Sequence changes in an antibody Fv designed against CopZ

The target is the copper chaperone CopZ from Ornithinibacillus: MEQTISLEIKGMHCPNCPAKIERSLTKLDGVSKVEVYYEEENGFVTFDPSKVDVVHIINRISKLGFDATTKVTNQA

The starting binder is an Fv with heavy and light variable domains: VH: EVQLLESGPGLVKPSQTLSLTCTVSGGSISDSRYNWSWIRQHPGKGLEWIGYISYRGSTNYNPSLKSRVAMSVDTSKNQFSLTLSSVTAADTAVYYCARALADSHNFLIWGQGTLVTVSS VL: DIQMTQSPSSLSASVGDRVTIACRASQSINIALNWYQQKPGKAPKLLIYAAQFLYSGVPSRFSGSGSGTDFTLTISSVRPEDFATYFCQQGYSDVLTFGQGTKVDIK

Predicted structure:
Amino acid sequence: MEQTISLEIKGMHCPNCPAKIERSLTKLDGVSKVEVYYEEENGFVTFDPSKVDVVHIINRISKLGFDATTKVTNQA
Amino acid sequence: EVQLLESGPGLVKPSQTLSLTCTVSGGSISDSRYNWSWIRQHPGKGLEWIGYISYRGSTNYNPSLKSRVAMSVDTSKNQFSLTLSSVTAADTAVYYCARALADSHNFLIWGQGTLVTVSS
Amino acid sequence: DIQMTQSPSSLSASVGDRVTIACRASQSINIALNWYQQKPGKAPKLLIYAAQFLYSGVPSRFSGSGSGTDFTLTISSVRPEDFATYFCQQGYSDVLTFGQGTKVDIK
């Protein structure tokens, strides 16, 4: 069963940074969709939590040199 | 569907070695996404992680048990195993095998557990 | 080792009550915190991973919050099937540790 999470992503200092993140995350087994937005400094990842965890996704983004944090879902 | 089942003697005498095997079905122990753990629960108490092993045989053990613990993986039988040497009554517990994602260590899949009693 | 301390150790609740369980880590574990439910004679069941994310099939009355050292599991309106023991567990370090558990009993 897939889930979609929302991430804040800091440290994207170029228009090509979203594509770099999307390519890296799409390679993870269990990730089916990745959307990263430069101007909004955010991203959305759809994944199977039995194959990959949010912690792994955040760590992969960190290895690329960006800083990802989970959004608090109760803000609205 | 992935299932884990513990097997081994339910009664072990003090000073002997406790040996348990976990059989994995519905999935492969060679799946690099996961680590394979032993976790125990003393009667009426909480959970204690014993150690994990990767599909390549790399191990990490609870420091409090490290001197007495060994784990191994047998990919041809789709099994991983635990030995705990020099047991005492303090080692009486329900022993679980469990699978966790290697990066986040979240235990989604557990065996049913097996009671091991250490008694003369 | 990262020590995980749960509070309270036990509590009594009536059906419909809001239940809150705290878990504190001895050092920062970022969001690498998991919550489990265990019923007598059964293996633990994963409820929440990465501090706040419900695992598939877990009822929405369960929620998790926190980061760093202080974490909370909340049951917004306790149901009869929720009377169980709850454990937190950090997955931050390679030496895994569990909280001591919180038993939730019917009042």
């Amino acid at each position: 069963m897939e889930q979609t999470i929302s991430l804040e992503i800091k440290g994207m200092h170029c228009p090509n940074c979203p594509a770099k993140i999307e390519r890296s995350l799409t390679k993870l087994d269990g990730v089916s969709k990745v959307e990263v937005y430069y101007e909004e400094e955010n991203g959305f990842v759809t994944f199977d939590p039995s194959k990959v965890d949010v912690v792994h996704i955040i760590n992969r983004i960190s290895k690329l040199g960006f800083d990802a944090t989970t959004k608090v879902t109760n803000q609205a | 569907e992935v299932q884990l089942l513990e097997s081994g003697p339910g009664l072990v005498k003090p000073s002997q070695t406790l040996s348990l095997t976990c059989t994995v079905s519905g999935g492969s122990i060679s799946d690099s996404r996961y680590n394979w753990s032993w976790i125990r629960q003393h009667p009426g108490k909480g959970l204690e992680w014993i150690g994990y092993i990767s599909y390549r045989g790399s191990t990490n053990y609870n420091p409090s048990l490290k001197s007495r613990v060994a784990m191994s993986v047998d990919t041809s039988k789709n099994q991983f195993s635990l030995t705990l040497s020099s047991v005492t009554a303090a080692d009486t517990a329900v022993y679980y095998c469990a699978r966790a994602l290697a990066d986040s260590h979240n235990f989604l899949i557990w065996g049913q557990g097996t009671l091991v009693t250490v008694s003369s | 080792d990262i020590q995980m301390t749960q509070s309270p150790s036990s509590l009594s609740a009536s059906v419909g009550d809001r239940v809150t369980i705290a878990c504190r880590a001895s050092q920062s574990i970022n969001i690498a915190l998991n919550w489990y439910q265990q019923k007598p004679g059964k293996a633990p069941k994963l409820l929440i991973y990465a501090a706040q994310f419900l695992y598939s099939g877990v009822p929405s009355r369960f929620s998790g919050s926190g980061s760093g050292t202080d974490f909370t599991l909340t049951i917004s309106s306790v149901r009869p099937e929720d009377f169980a023991t709850y454990f937190c567990q950090q997955g931050y370090s390679d030496v895994l540790t569990f909280g001591q558990g919180t038993k939730v009993d019917i009042k």

The site on CopZ centers on a loop running from Pro49 to Asp53 and the helix that begins at Val54. Strand residues Gln3, Ile5, Phe47 and Thr70 and loop residue Asp29 extend it. All structures and binding outcomes here are computed, and none comes from an experiment.

Binder residues are marked heavy or light and numbered sequentially along each chain; unmarked residues belong to CopZ. Each round makes a replacement in the best design so far and is judged against that design.

Heavy Asp103 in CDR-H3 rests against His56 and hydrogen bonds to it. What does heavy D103N do?

Predicted binding is reduced, so aspartate stays. The variant cannot be placed reliably on the target, leaving the cause unclear, but simply neutralizing this side chain does not appear to help.

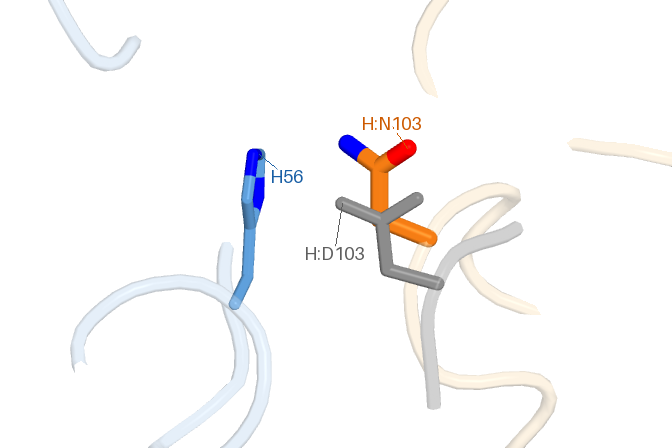
Heavy D103N is shown beside His56, with the old side chain gray, the new one orange and the target blue. In every panel, a dashed line is a polar contact in that particular model; the discussion ignores those that don't recur across predictions.

In CDR-H1, heavy Arg33 touches Asp29 and Lys51, forming a salt bridge with the first while sharing the charge of the second. How does heavy R33V fare?

It is strongly favored by the calculation and is carried forward. Valine still contacts both residues. Relief from repulsion by Lys51, perhaps helped by a less flexible side chain, seems to outweigh the lost salt bridge, even though heavy Asp31 now lies near the similarly charged Asp29.

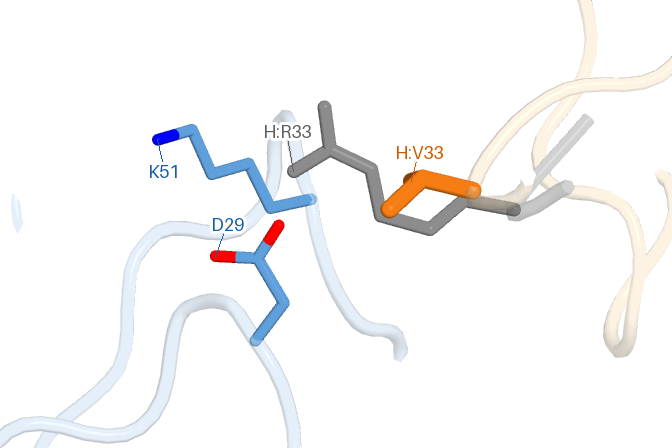
Heavy R33V is shown with Asp29 and Lys51.

Light Phe53 in CDR-L2 lies against Ile5, Val54 and Thr70. What follows from light F53M?

Predicted binding is greatly reduced. Methionine keeps Ile5 and Val54 but loses Thr70, and heavy Val33 slips away from Asp29. A flexible chain probably covers this largely nonpolar patch less well than a flat ring.

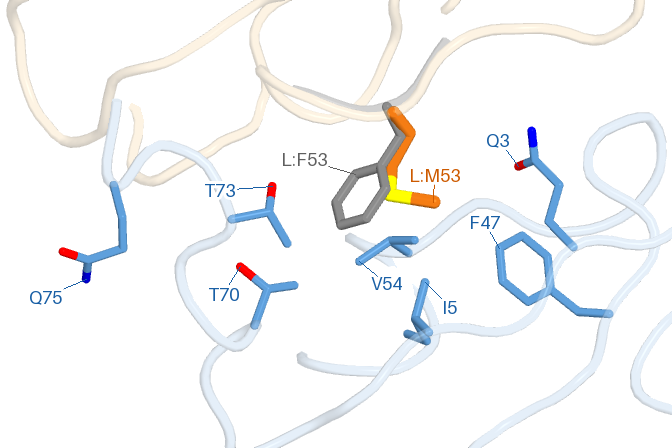
Light F53M appears among target residues including Ile5, Val54 and Thr70.

Nearby, light Tyr55 leans on Pro49 in the target loop. What is the effect of light Y55V?

The replacement is predicted to be strongly deleterious. No dependable binding arrangement emerges, so the reason is tentative: aromatic rings often stack well on proline, and valine may be too short to reach it.

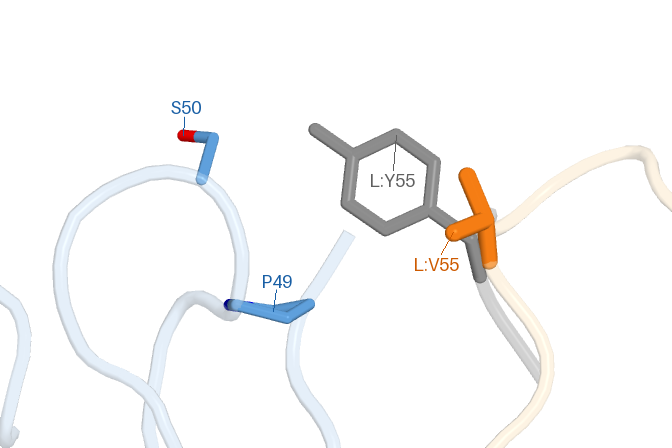
Light Y55V is drawn with Pro49 and Ser50.

Light Ile31 in CDR-L1 touches Val55 on the helix. How does light I31V, which removes a carbon, compare?

The calculation disfavors it. Valine only grazes Val55 and Ile58, suggesting that isoleucine's extra length makes for a snugger hydrophobic contact.

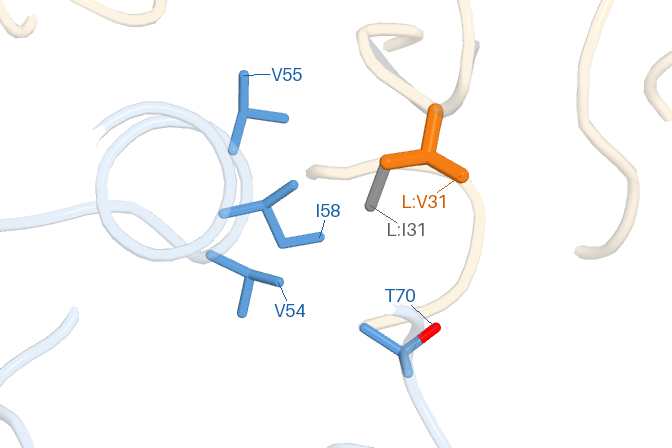
Light I31V is shown with Val54, Val55, Ile58 and Thr70.

The framework residue light Tyr49 hydrogen bonds to Gln3 and nestles among Gln3, Phe47, Pro49 and Asp53. What happens with light Y49W?

Predicted binding is sharply reduced, and the modelled complex is uncertain. Tryptophan lacks the tyrosine hydroxyl, and its larger ring system may fit poorly among these neighbors.

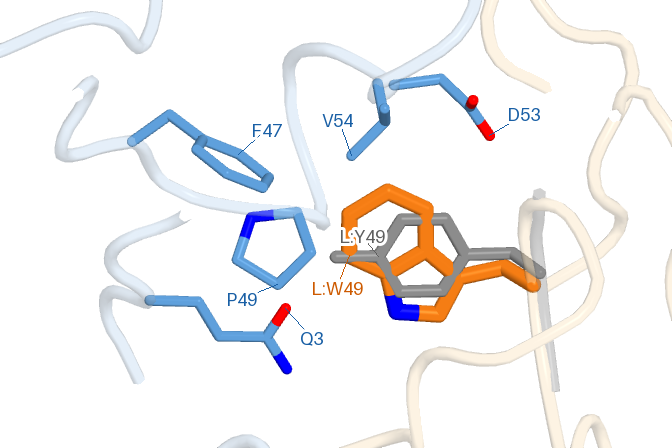
Light Y49W is overlaid on the earlier design's pose, with Gln3, Phe47, Pro49, Asp53 and Val54.

Light Gln52 in CDR-L2 hydrogen bonds to Thr70. Where does light Q52N leave the design?

It is heavily disfavored by the calculation. Asparagine makes no consistent contact with CopZ. It offers the same amide on a shorter stem, so lost reach is the likely explanation.

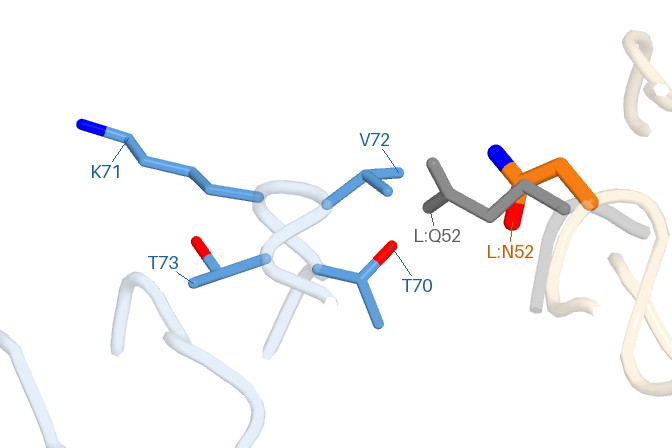
Light Q52N appears beside target residues Thr70 through Thr73.

Light Phe53 still covers Ile5, Val54 and Thr70. What does light F53S do there?

This replacement is predicted to be highly deleterious. The Fv has no well-defined placement, but a small polar serine would plausibly leave the nonpolar patch uncovered.

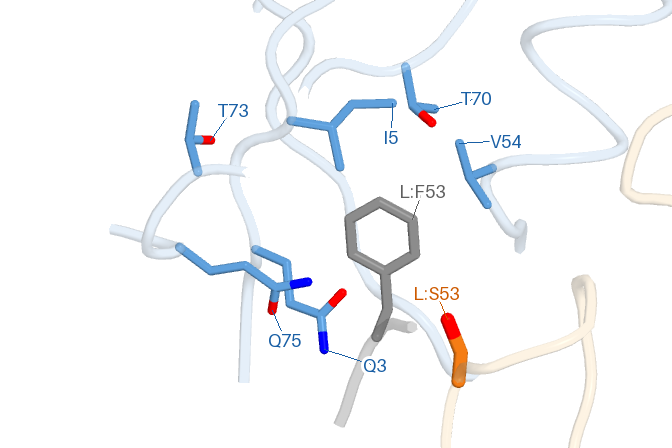
Light F53S is drawn with target residues including Ile5, Val54 and Thr70.

How does light F53W fare on the same patch, where phenylalanine meets Ile5, Val54 and Thr70?

Predicted binding is greatly reduced, and phenylalanine remains. Tryptophan retains those partners and adds Gln75, so the contacts do not explain the result. Taken with methionine and serine, it suggests a preference for phenylalanine's particular size and shape.

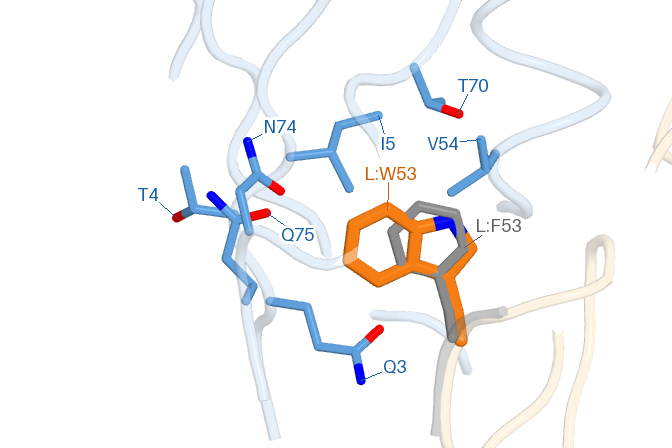
Light F53W is shown among target residues including Ile5, Val54, Thr70 and Gln75.

Light Tyr49 has its hydrogen bond to Gln3 and also touches Phe47, Pro49 and Asp53. What comes of light Y49S?

The calculation strongly disfavors it. Serine has no lasting contact with the target. Light Phe53 trades Thr70 for Gln3 and Phe47, heavy Tyr34 settles against Ser50, and heavy Val33 loses Asp29. These adjustments apparently cannot make up for tyrosine's combination of fit and hydrogen bonding.

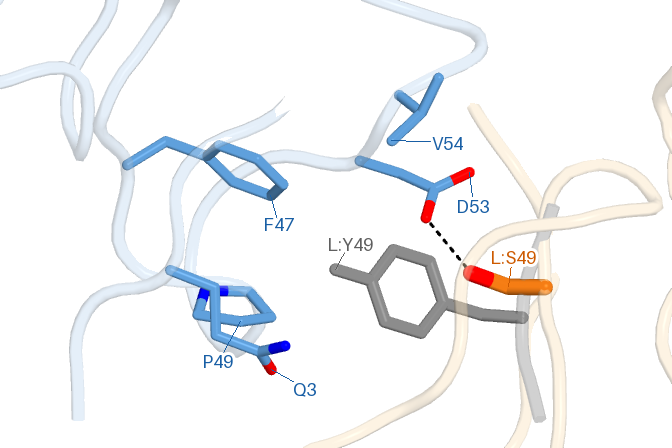
Light Y49S appears with Gln3, Phe47, Pro49, Asp53 and Val54.

Heavy Asp103 continues to touch and hydrogen bond to His56. What is the result of heavy D103H?

Predicted binding is improved, and histidine joins heavy Val33 in the best design so far. It gives up the hydrogen bond but lies against both His56 and Asn59. Since neutral asparagine is disfavored, the gain more likely comes from the ring's broader contact with the helix than from removing the charge.

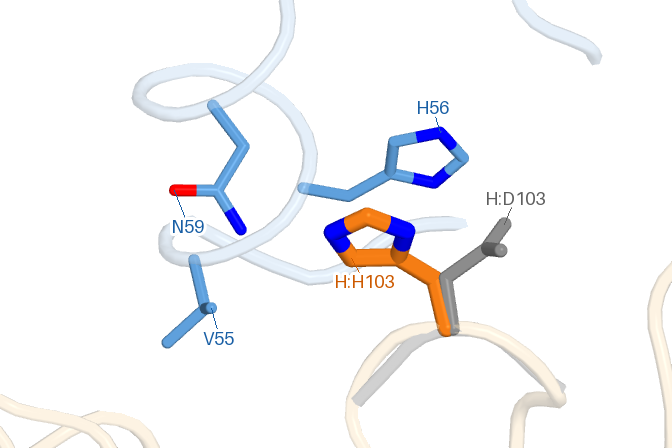
Heavy D103H is drawn with Val55, His56 and Asn59.

Heavy Tyr34 in CDR-H1 hydrogen bonds to the backbone of Ser50. How does the design respond to heavy Y34N?

The change is predicted to be strongly deleterious. Asparagine, probably too short, makes no stable target contact, and heavy Val33 loses Asp29 and Lys51. Heavy Arg99 picks up a hydrogen bond to the Ser50 backbone, which apparently does not compensate.

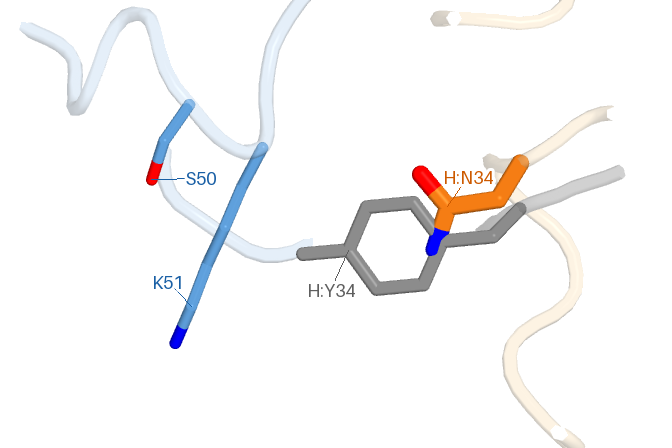
Heavy Y34N is shown beside Ser50 and Lys51.

Heavy Leu101 in CDR-H3 lies along Lys51, Val52 and Asp53. What does heavy L101I, a switch to its isomer, do?

Predicted binding is reduced. Isoleucine keeps Lys51 and Val52 but touches Ser50 instead of Asp53. With size unchanged, branching closer to the backbone probably matches this loop less well.

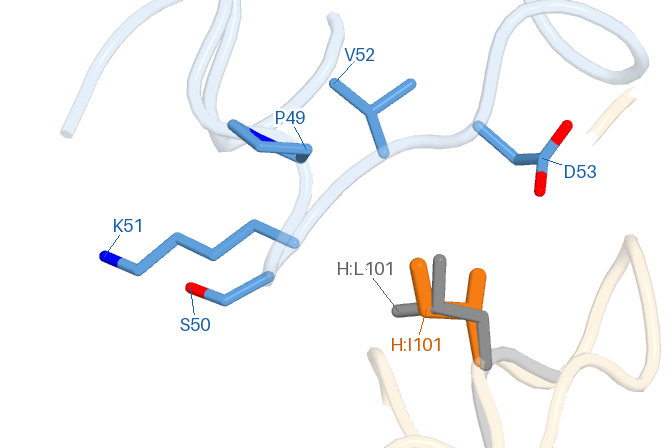
Heavy L101I appears with the target loop from Pro49 to Asp53.

Light Ala50 in CDR-L2 touches Val54 at the start of the helix. What happens with light A50D?

The replacement is predicted to be beneficial and is kept. Aspartate contacts Asp53, Val54 and Val55 and hydrogen bonds to the backbone of both valines. Heavy Ser104 also shifts its packing from Asp53 to Val55 and gains a hydrogen bond to Asp53. The first turn of a helix exposes backbone NH groups that suit a carboxylate, which probably outweighs the nearby negative charge of Asp53.

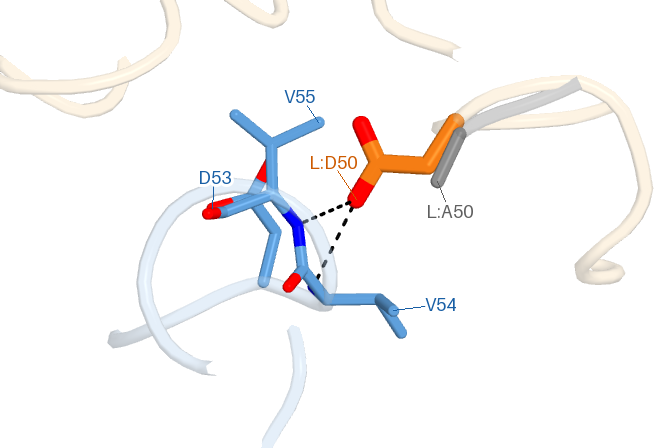
Light A50D is drawn with Asp53, Val54 and Val55.

In this design, heavy Leu101 still meets Lys51, Val52 and Asp53. How does heavy L101Y compare?

It is strongly disfavored by the calculation, and no trustworthy pose results. The larger, rigid ring may crowd a loop that seems to fit leucine's shape closely.

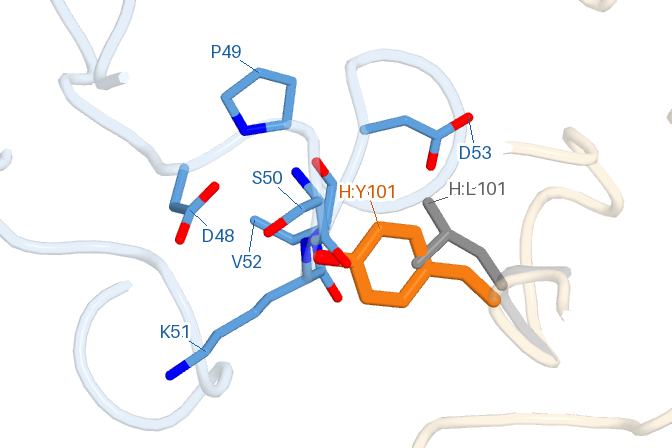
Heavy L101Y is overlaid on the earlier design's pose, with Asp48 through Asp53.

Light Asp50 sits against Asp53, Val54 and Val55, hydrogen bonding to the valines' backbone. What is the effect of light D50E?

Predicted binding is reduced, so aspartate is retained. Glutamate preserves the backbone hydrogen bonds and stays near Asp53, but loses the packing against Val54, while heavy Ser104 loses Val55. The longer side chain likely holds its carboxylate in place at the expense of a close fit.

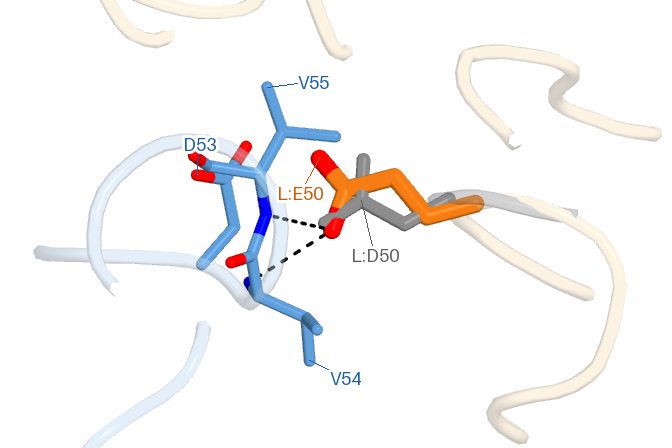
Light D50E is shown beside Asp53, Val54 and Val55.

The best design overall combines heavy R33V/D103H with light A50D: VH: EVQLLESGPGLVKPSQTLSLTCTVSGGSISDSVYNWSWIRQHPGKGLEWIGYISYRGSTNYNPSLKSRVAMSVDTSKNQFSLTLSSVTAADTAVYYCARALAHSHNFLIWGQGTLVTVSS VL: DIQMTQSPSSLSASVGDRVTIACRASQSINIALNWYQQKPGKAPKLLIYDAQFLYSGVPSRFSGSGSGTDFTLTISSVRPEDFATYFCQQGYSDVLTFGQGTKVDIK

Its predicted binding is greatly improved over the start, and its interface is modelled with confidence. In this complex, heavy His103 also hydrogen bonds to Asn59.

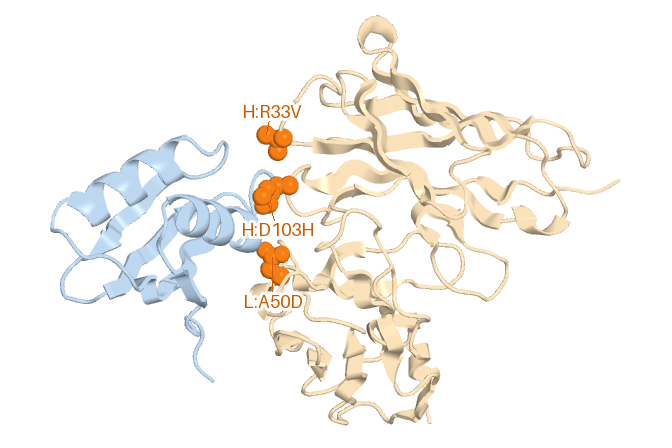
The final complex shows CopZ in pale blue, the binder in pale orange and the side chains that differ from the start as orange spheres.

The predictions favor a binder that meets the CopZ strands and Pro49 with closely fitted light-chain residues: light Phe53 over Ile5, Val54 and Thr70, light Tyr49 bonded to Gln3, light Tyr55 against Pro49, and light Gln52 long enough to reach Thr70. At the helix, they favor the short carboxylate of light Asp50 facing the backbone, the hydrophobic reach of light Ile31, and the ring of heavy His103 beside His56 and Asn59.

Along the target loop, the calculation prefers heavy Tyr34 at the Ser50 backbone, heavy Leu101 against Lys51 through Asp53, and small, neutral heavy Val33 over arginine near Lys51. Heavy Ser104 and heavy Asn106 hydrogen bond to Asp53, though neither is tested by replacement. The predictions argue against shortening side chains that reach their partners, enlarging or reshaping those that already fit, and assuming that a salt bridge or an added contact must help.